Substitutions in a minibinder against a bacterial amidase

The surface covered by this binder was made mostly of loops, with aromatic and aliphatic side chains lying among charged ones. It belonged to an N-acetylmuramoyl-L-alanine amidase from Pseudomonadota, or possibly one domain of that enzyme.

The target sequence was: MSDAVLPSPPITYAPLSYESRLARRTLRNIDMVVIHCTELPDMAMAREYGERVLYDSGTGNSGHYYIDRNGSIQQYVALERVAHHVRGHNPHTLGIELVNSGRYPHWLDSRHQQMREPYPDAQINALVTLLQWLEQQLPSVRRMAGHEALDTTQEAASDDPSRKIQRKRDPGPLFPWERIETAVRWVHAPR

The 65-residue starting binder was: MFKFSDKLLKRIQEFAGYKPIFEEFLKQLKVKIELSDKNNDGKYNPKTDEDAFKAFKKIMKDRFE

Backbone model:
């Protein structure tokens, strides 16, 4: 009995309206989990932004899973679909979004680049449970990374074009990587 | 330099949905147009309202991917 398969955490499947327009893939193509924060104030805004159509294909940007501050988990995109969440890596990754304000609302202002909101224990506990379940479900996954480690692109700041800011900073310096590193066997690739 | 008509600004604001998104991304679009003009590289050189609207969508797309 000690070898029993871990049960799925509670997950609400809430597919985005355009999910069926996203490219298909086999689950064996997934080799990395990417950790994000939404850089938006709450789950409702994260949902609205995920629904925003931005591509000629009739799709937008989103992760696969979204975890609210209280630990509730929603799935916006089935894993057999390619979500748009990380440049250059979308076909081989799955994305998990933690609701967190990040740099909201001043993402592009050079004077407001600090990410000051901590991740509540309930949110991280839910993430750990989800990751341990995914480790069972997806034997092809070998790595995990924060979005900021995979995309180091800089942009001109909106307040002063002579200054540069990081395009992506999520999940940011307050994300507790040690708790995640002890929870699964995946290689953390922060560099 | 490209001039943003009131009609275009209203369209962009409705597309962005939230005022902070509209304001921050519009600022960045203007910065990209200014830098593209200064650098003479043609990367952000809208000629019509539709060009500018497509460029705004690109800014939003690039922000969160």

Every structure here was predicted, and every effect came from comparing computed interfaces, with nothing measured. At the outset, the binder's second helix lay along the target's Trp107, Leu108 and Ser158, while its third helix and tail reached Tyr49, Leu54, Tyr55 and Arg87. Each mutant was built from, and compared with, the leading design at the time, which we'll call the reference.

We began with K57R, in the binder's third helix, where lysine only grazed the target's Val53 and Leu54. Within the binder, this change left predicted affinity about the same, and the reference stayed. Arginine rested against Leu54 and formed a salt bridge with the target's Asp56, but such charge pairs often yield little when they compete with water.

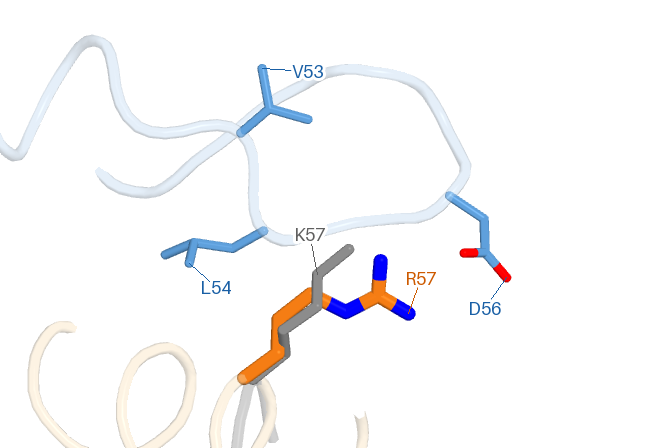
K57R is shown near Val53, Leu54 and Asp56, with the old side chain gray, the new one orange and target residues blue. Each close-up shows one of several predicted models, with close polar atoms joined by dashes; the text goes by what most predictions agree on, which may be fewer bonds.

The next mutant combined K61R and R63V in the same helix. The binder's Lys61 had leaned on the target's Leu54 and Tyr55, while its Arg63 touched Trp107 and sat near the target's positive Arg103 and Lys168. With both substitutions, the complex was predicted to form more readily, and this became the reference. Arg61 added a hydrogen bond to the Leu54 backbone, and Val63 met Trp107 and Leu108 without the charge conflict. Either could have helped, and neither was tested alone.

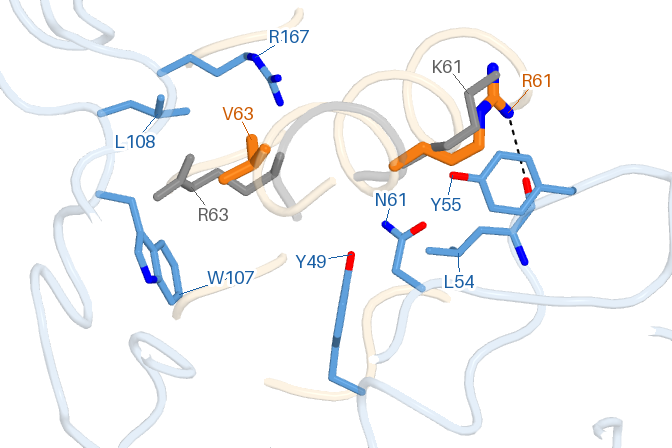
K61R and R63V are shown with the target's Leu54, Tyr55, Asn61, Trp107 and Leu108.

K27M took us to the binder's second helix, where lysine lay against the target's Ser158. In silico, the substitution lowered affinity, and it was dropped. Methionine kept that contact, so the contacts offered no explanation, though a polar side chain may simply have suited this spot better.

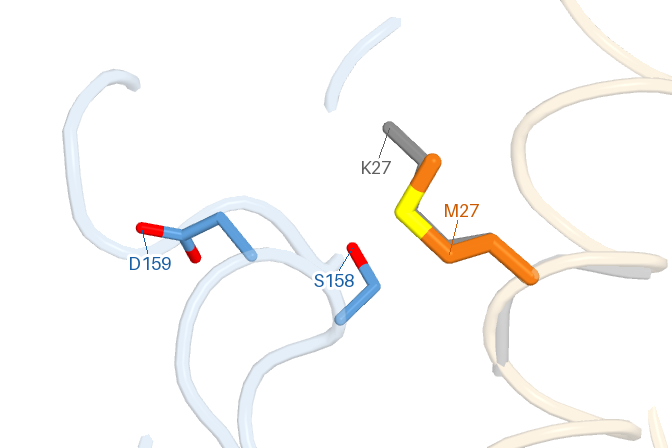
K27M is shown beside the target's Ser158 and Asp159.

In the first helix, F15L replaced a ring that touched the target's Arg52 and Leu54. Computed binding was essentially unaltered, so phenylalanine stayed. Leucine gave up the packing against Arg52 but kept the backbone hydrogen bond to it and the contact with Leu54, suggesting that the ring was dispensable.

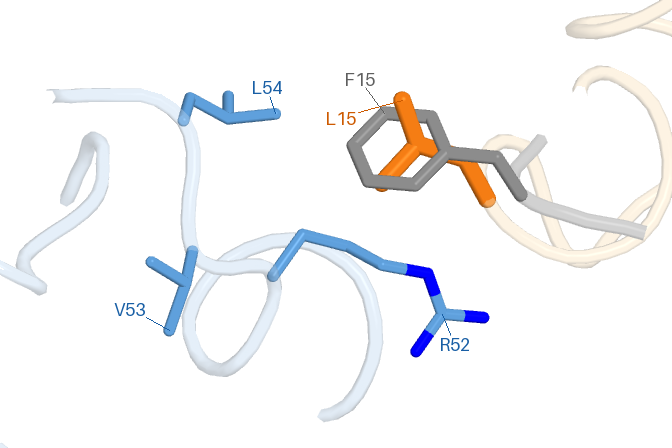
F15L is shown with the target's Arg52, Val53 and Leu54.

Then came D62R with F64D, near the binder's C terminus. Its Asp62 had formed a salt bridge with the target's Arg87, and its Phe64 had nestled against Tyr49 and Trp107. What followed for predicted binding was impairment, and the pair was discarded. Arg62 lost the bridge and approached the target's like-charged Lys168, while Asp64 only brushed Tyr55 and Arg87. Reversing a paired charge and removing an aromatic anchor were both plausible costs, which this mutant could not separate.

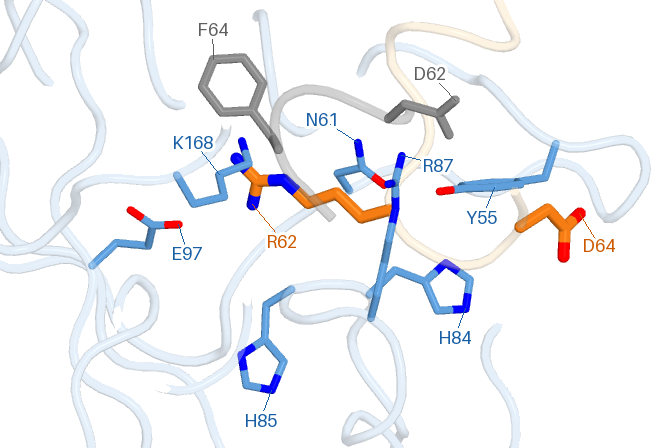
D62R and F64D are shown near the target's Tyr55, Arg87 and Lys168, with the old binder superimposed on the new pose.

E24K reversed a charge in the second helix. The binder's glutamate had touched the target's His106, Trp107 and Leu108, and hydrogen bonded to Ser158 and the backbone of Leu108 and Asp109. The change decreased predicted affinity, so glutamate was retained. Lysine reached only Pro105, probably because an amine cannot replace a carboxylate as a hydrogen bond acceptor.

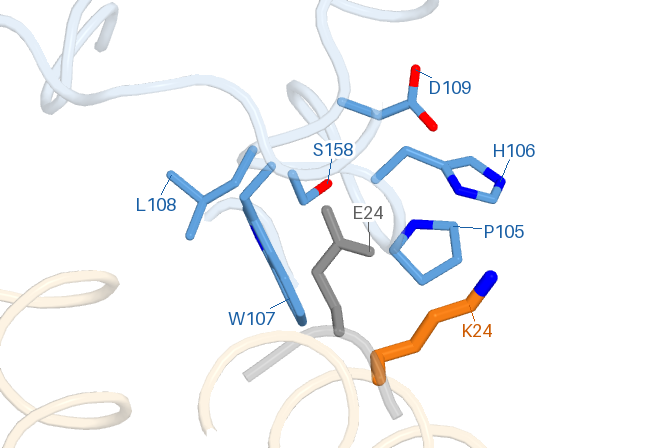
E24K is shown with the target's Pro105 through Asp109, and Ser158.

Y18P fell in the loop between the binder's first two helices, where tyrosine contacted the target's Met45 and Glu48. With this substitution, the modelled complex formed more readily, and the mutant became the reference. Proline touched only Met45, while the binder's Gln28 gained a hydrogen bond to the target's Ser158 backbone. Shedding a bulky ring may have let the binder settle more comfortably.

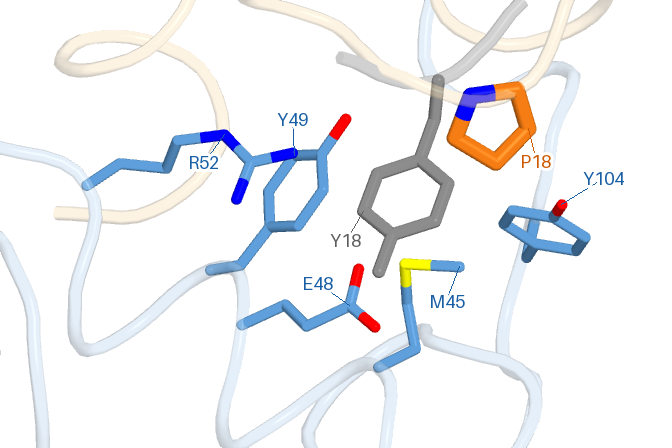
Y18P is shown near the target's Met45, Glu48 and Tyr49.

Q28F addressed that second-helix glutamine, which lay against the target's Leu108 and bonded to the backbone of Ala156 and Ser158. In silico, affinity fell, and the reference was unchanged. Phenylalanine contacted Leu108, Glu155 and Ser158 but could make no such hydrogen bonds. The extra nonpolar bulk apparently made a poor trade beside exposed backbone.

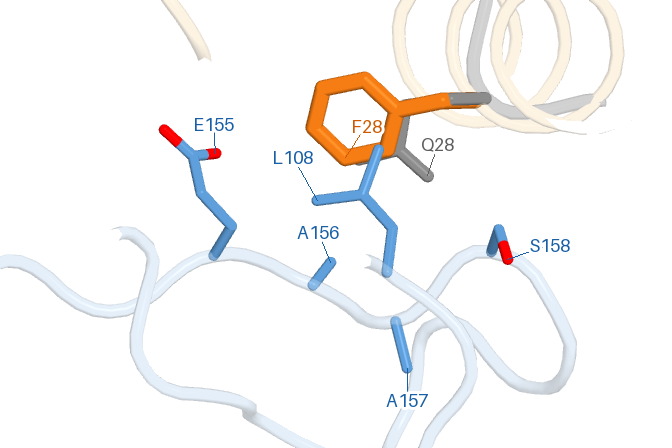
Q28F is shown with the target's Leu108 and Glu155 through Ser158.

The following mutant paired P18Q with R61N. The binder's Pro18 had touched the target's Met45, and its Arg61 had lain across Leu54 and Tyr55, bonding to the Leu54 backbone. Computed binding was much weaker, and neither substitution was kept. Gln18 still met Met45. The new asparagine hydrogen bonded to the target's Tyr55 and Asn61 but lost Leu54, as did the binder's neighboring Met60. That cast suspicion on the shortened side chain at 61, without isolating it.

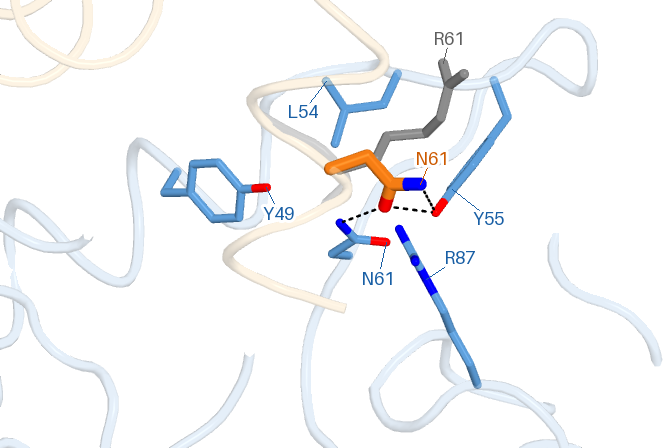
R61N is shown with the target's Leu54, Tyr55 and Asn61.

With Q28E we returned to the glutamine between the target's Leu108 and the Ala156 and Ser158 backbone. The predicted result was no net effect, so glutamine remained. Glutamate kept the Leu108 contact and the Ser158 bond, though it lost Ala156 and sat near the target's negative Glu155. Taken with the phenylalanine mutant, this suggested that a polar side chain of glutamine's size mattered more than charge.

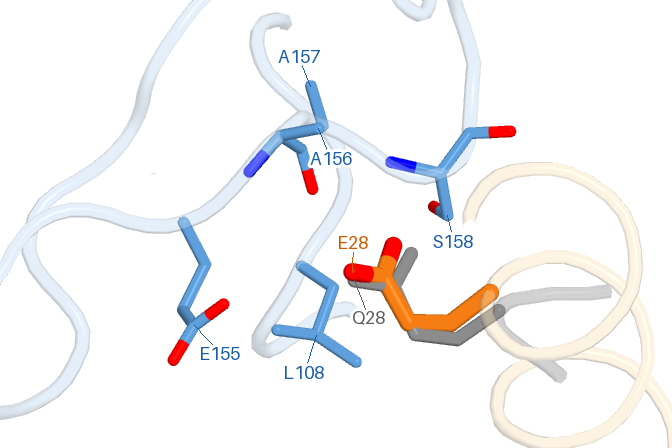
Q28E is shown near the target's Leu108, Glu155, Ala156 and Ser158.

Farther along that helix, L35F replaced a leucine resting on the target's Pro161. The change decreased modelled affinity and was set aside. Phenylalanine scarcely reached Pro161, and across the interface the binder's Ala16 and Ile21 lost contact with the target's Tyr49. The ring may have fitted poorly and nudged the whole binder.

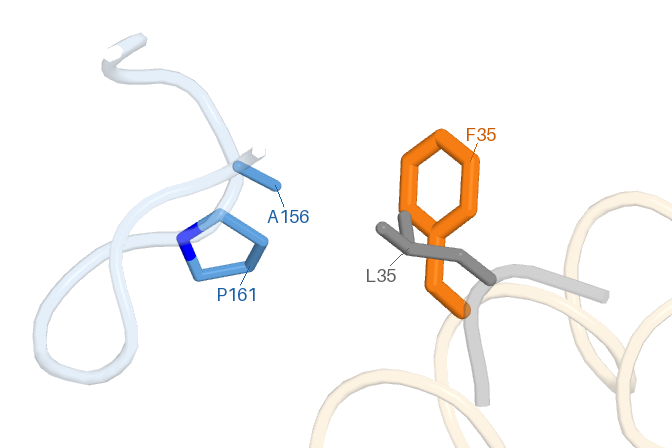
L35F is shown with the target's Ala156 and Pro161.

M60I altered a third-helix methionine lying against the target's Tyr49 and Leu54. The complex was now expected to form more readily, making this the new reference. Isoleucine kept both partners, and the binder's Phe25 also came into contact with Tyr49, although Gln28 and Arg61 each gave up a hydrogen bond. A compact, branched side chain perhaps allowed snugger packing around the tyrosine.

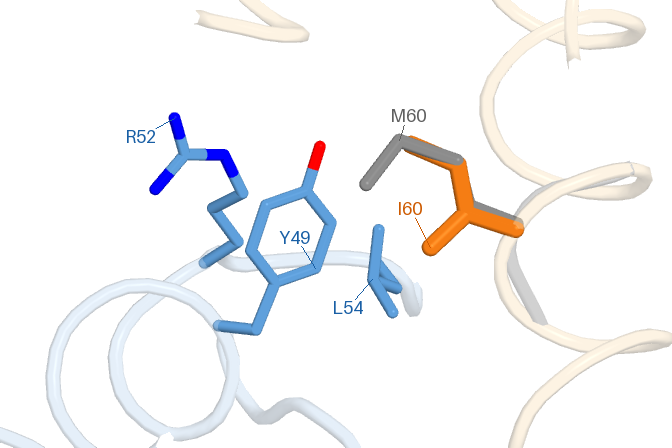
M60I is shown with the target's Tyr49, Arg52 and Leu54.

P18S revisited the binder's loop proline, which touched the target's Met45. In silico, affinity hardly moved, and proline was kept. Serine left Met45 and merely skimmed Tyr104. So neither that contact nor proline's rigidity seemed essential, consistent with small size being what had helped here.

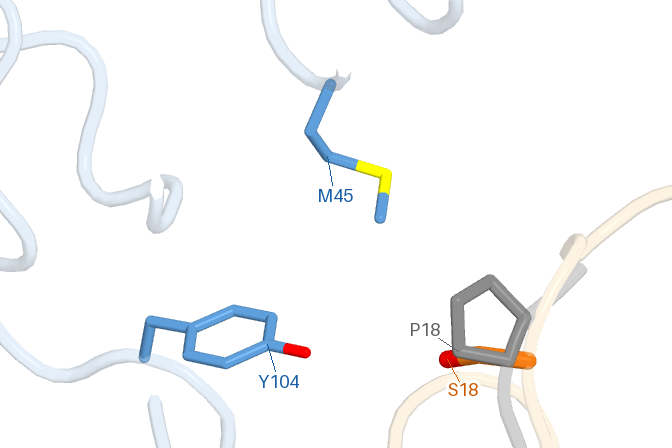
P18S is shown near the target's Met45 and Tyr104.

E65H changed the binder's terminal residue. This glutamate had lain along the target's His84 through Arg87, with a salt bridge to Arg87 and hydrogen bonds to Tyr55, Asn90 and the Arg167 backbone. Computed binding was about the same, and the reference stood. Histidine lost the Arg87 bridge and the Arg167 bond, but kept the Tyr55 and Asn90 bonds and added contact with the target's Asn61. Filling this polar site evidently did not require a negative side chain.

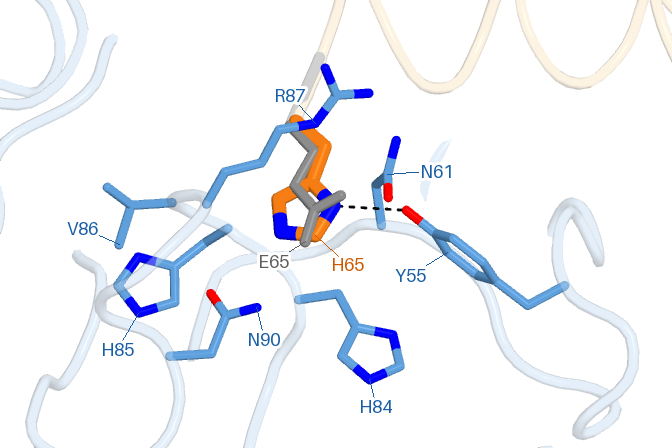
E65H is shown with the target's Tyr55, Asn61, His84 through Arg87, and Asn90.

G17V and V63L were made together. The binder's loop residue Gly17 had only faint contact with the target's Arg52, while its Val63 lay against Trp107. Predicted binding was impaired, and both were dropped. Val17 pressed against Arg52 and Leu63 added Leu108, yet the binder's Ala16 lost its backbone hydrogen bonds to the target's Tyr49 and Arg52. Replacing a flexible glycine may have distorted the loop, though the leucine could also have contributed.

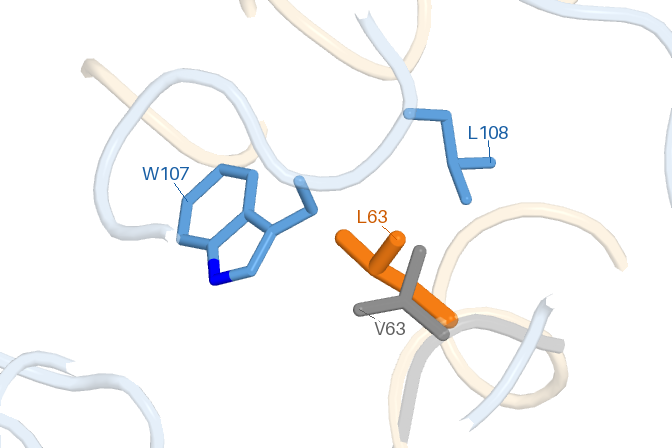
V63L is shown with the target's Trp107 and Leu108.

E24D shortened the binder's glutamate that lay against the target's His106 and Trp107 and bonded to Ser158 and the Leu108 backbone. The change decreased predicted affinity, so glutamate stayed. Aspartate preserved those hydrogen bonds but touched Leu108 in place of the two rings. Since lysine had also lost those ring contacts, the site seemed to need glutamate's reach along with its carboxylate.

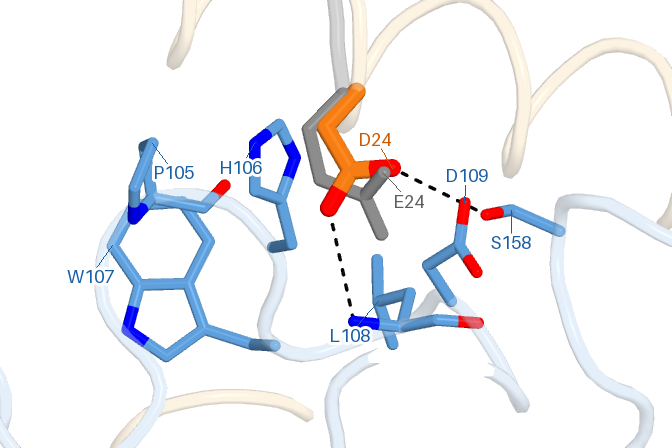
E24D is shown with the target's His106, Trp107, Leu108 and Ser158.

The best design overall was therefore the M60I mutant, which also carried Y18P, K61R and R63V. It was predicted to bind far better than the starting binder, with a confidently modelled interface.

Its sequence was: MFKFSDKLLKRIQEFAGPKPIFEEFLKQLKVKIELSDKNNDGKYNPKTDEDAFKAFKKIIRDVFE

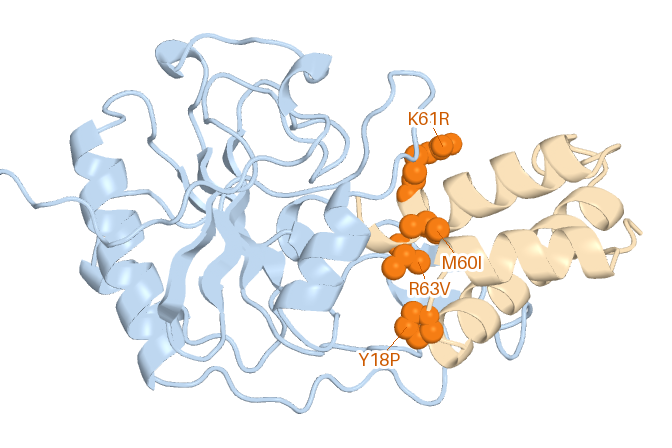
The final complex is shown with the target pale blue, the binder pale orange and the side chains differing from the start as orange spheres.

So what did this target want? The predictions favored nonpolar side chains around its Tyr49, Leu54 and Trp107, supplied by the binder's Ile21, Phe25, Ile60, Val63 and Phe64, with Leu35 against the target's Pro161. They favored glutamate at binder position 24, glutamine or glutamate at 28, lysine over methionine at 27, and a small residue at 18. Gly17, Arg61 reaching the target's Leu54, and Asp62 paired with its Arg87 also belonged to the preferred design, although their support, like that for Val63 and Phe64, came from double substitutions. Binder positions 15, 57 and 65 tolerated the alternatives tried.

The things to avoid, by these predictions, were bulky rings at binder positions 18, 28 and 35, a shortened or reversed charge at 24, and probably positive side chains beside the target's Lys168.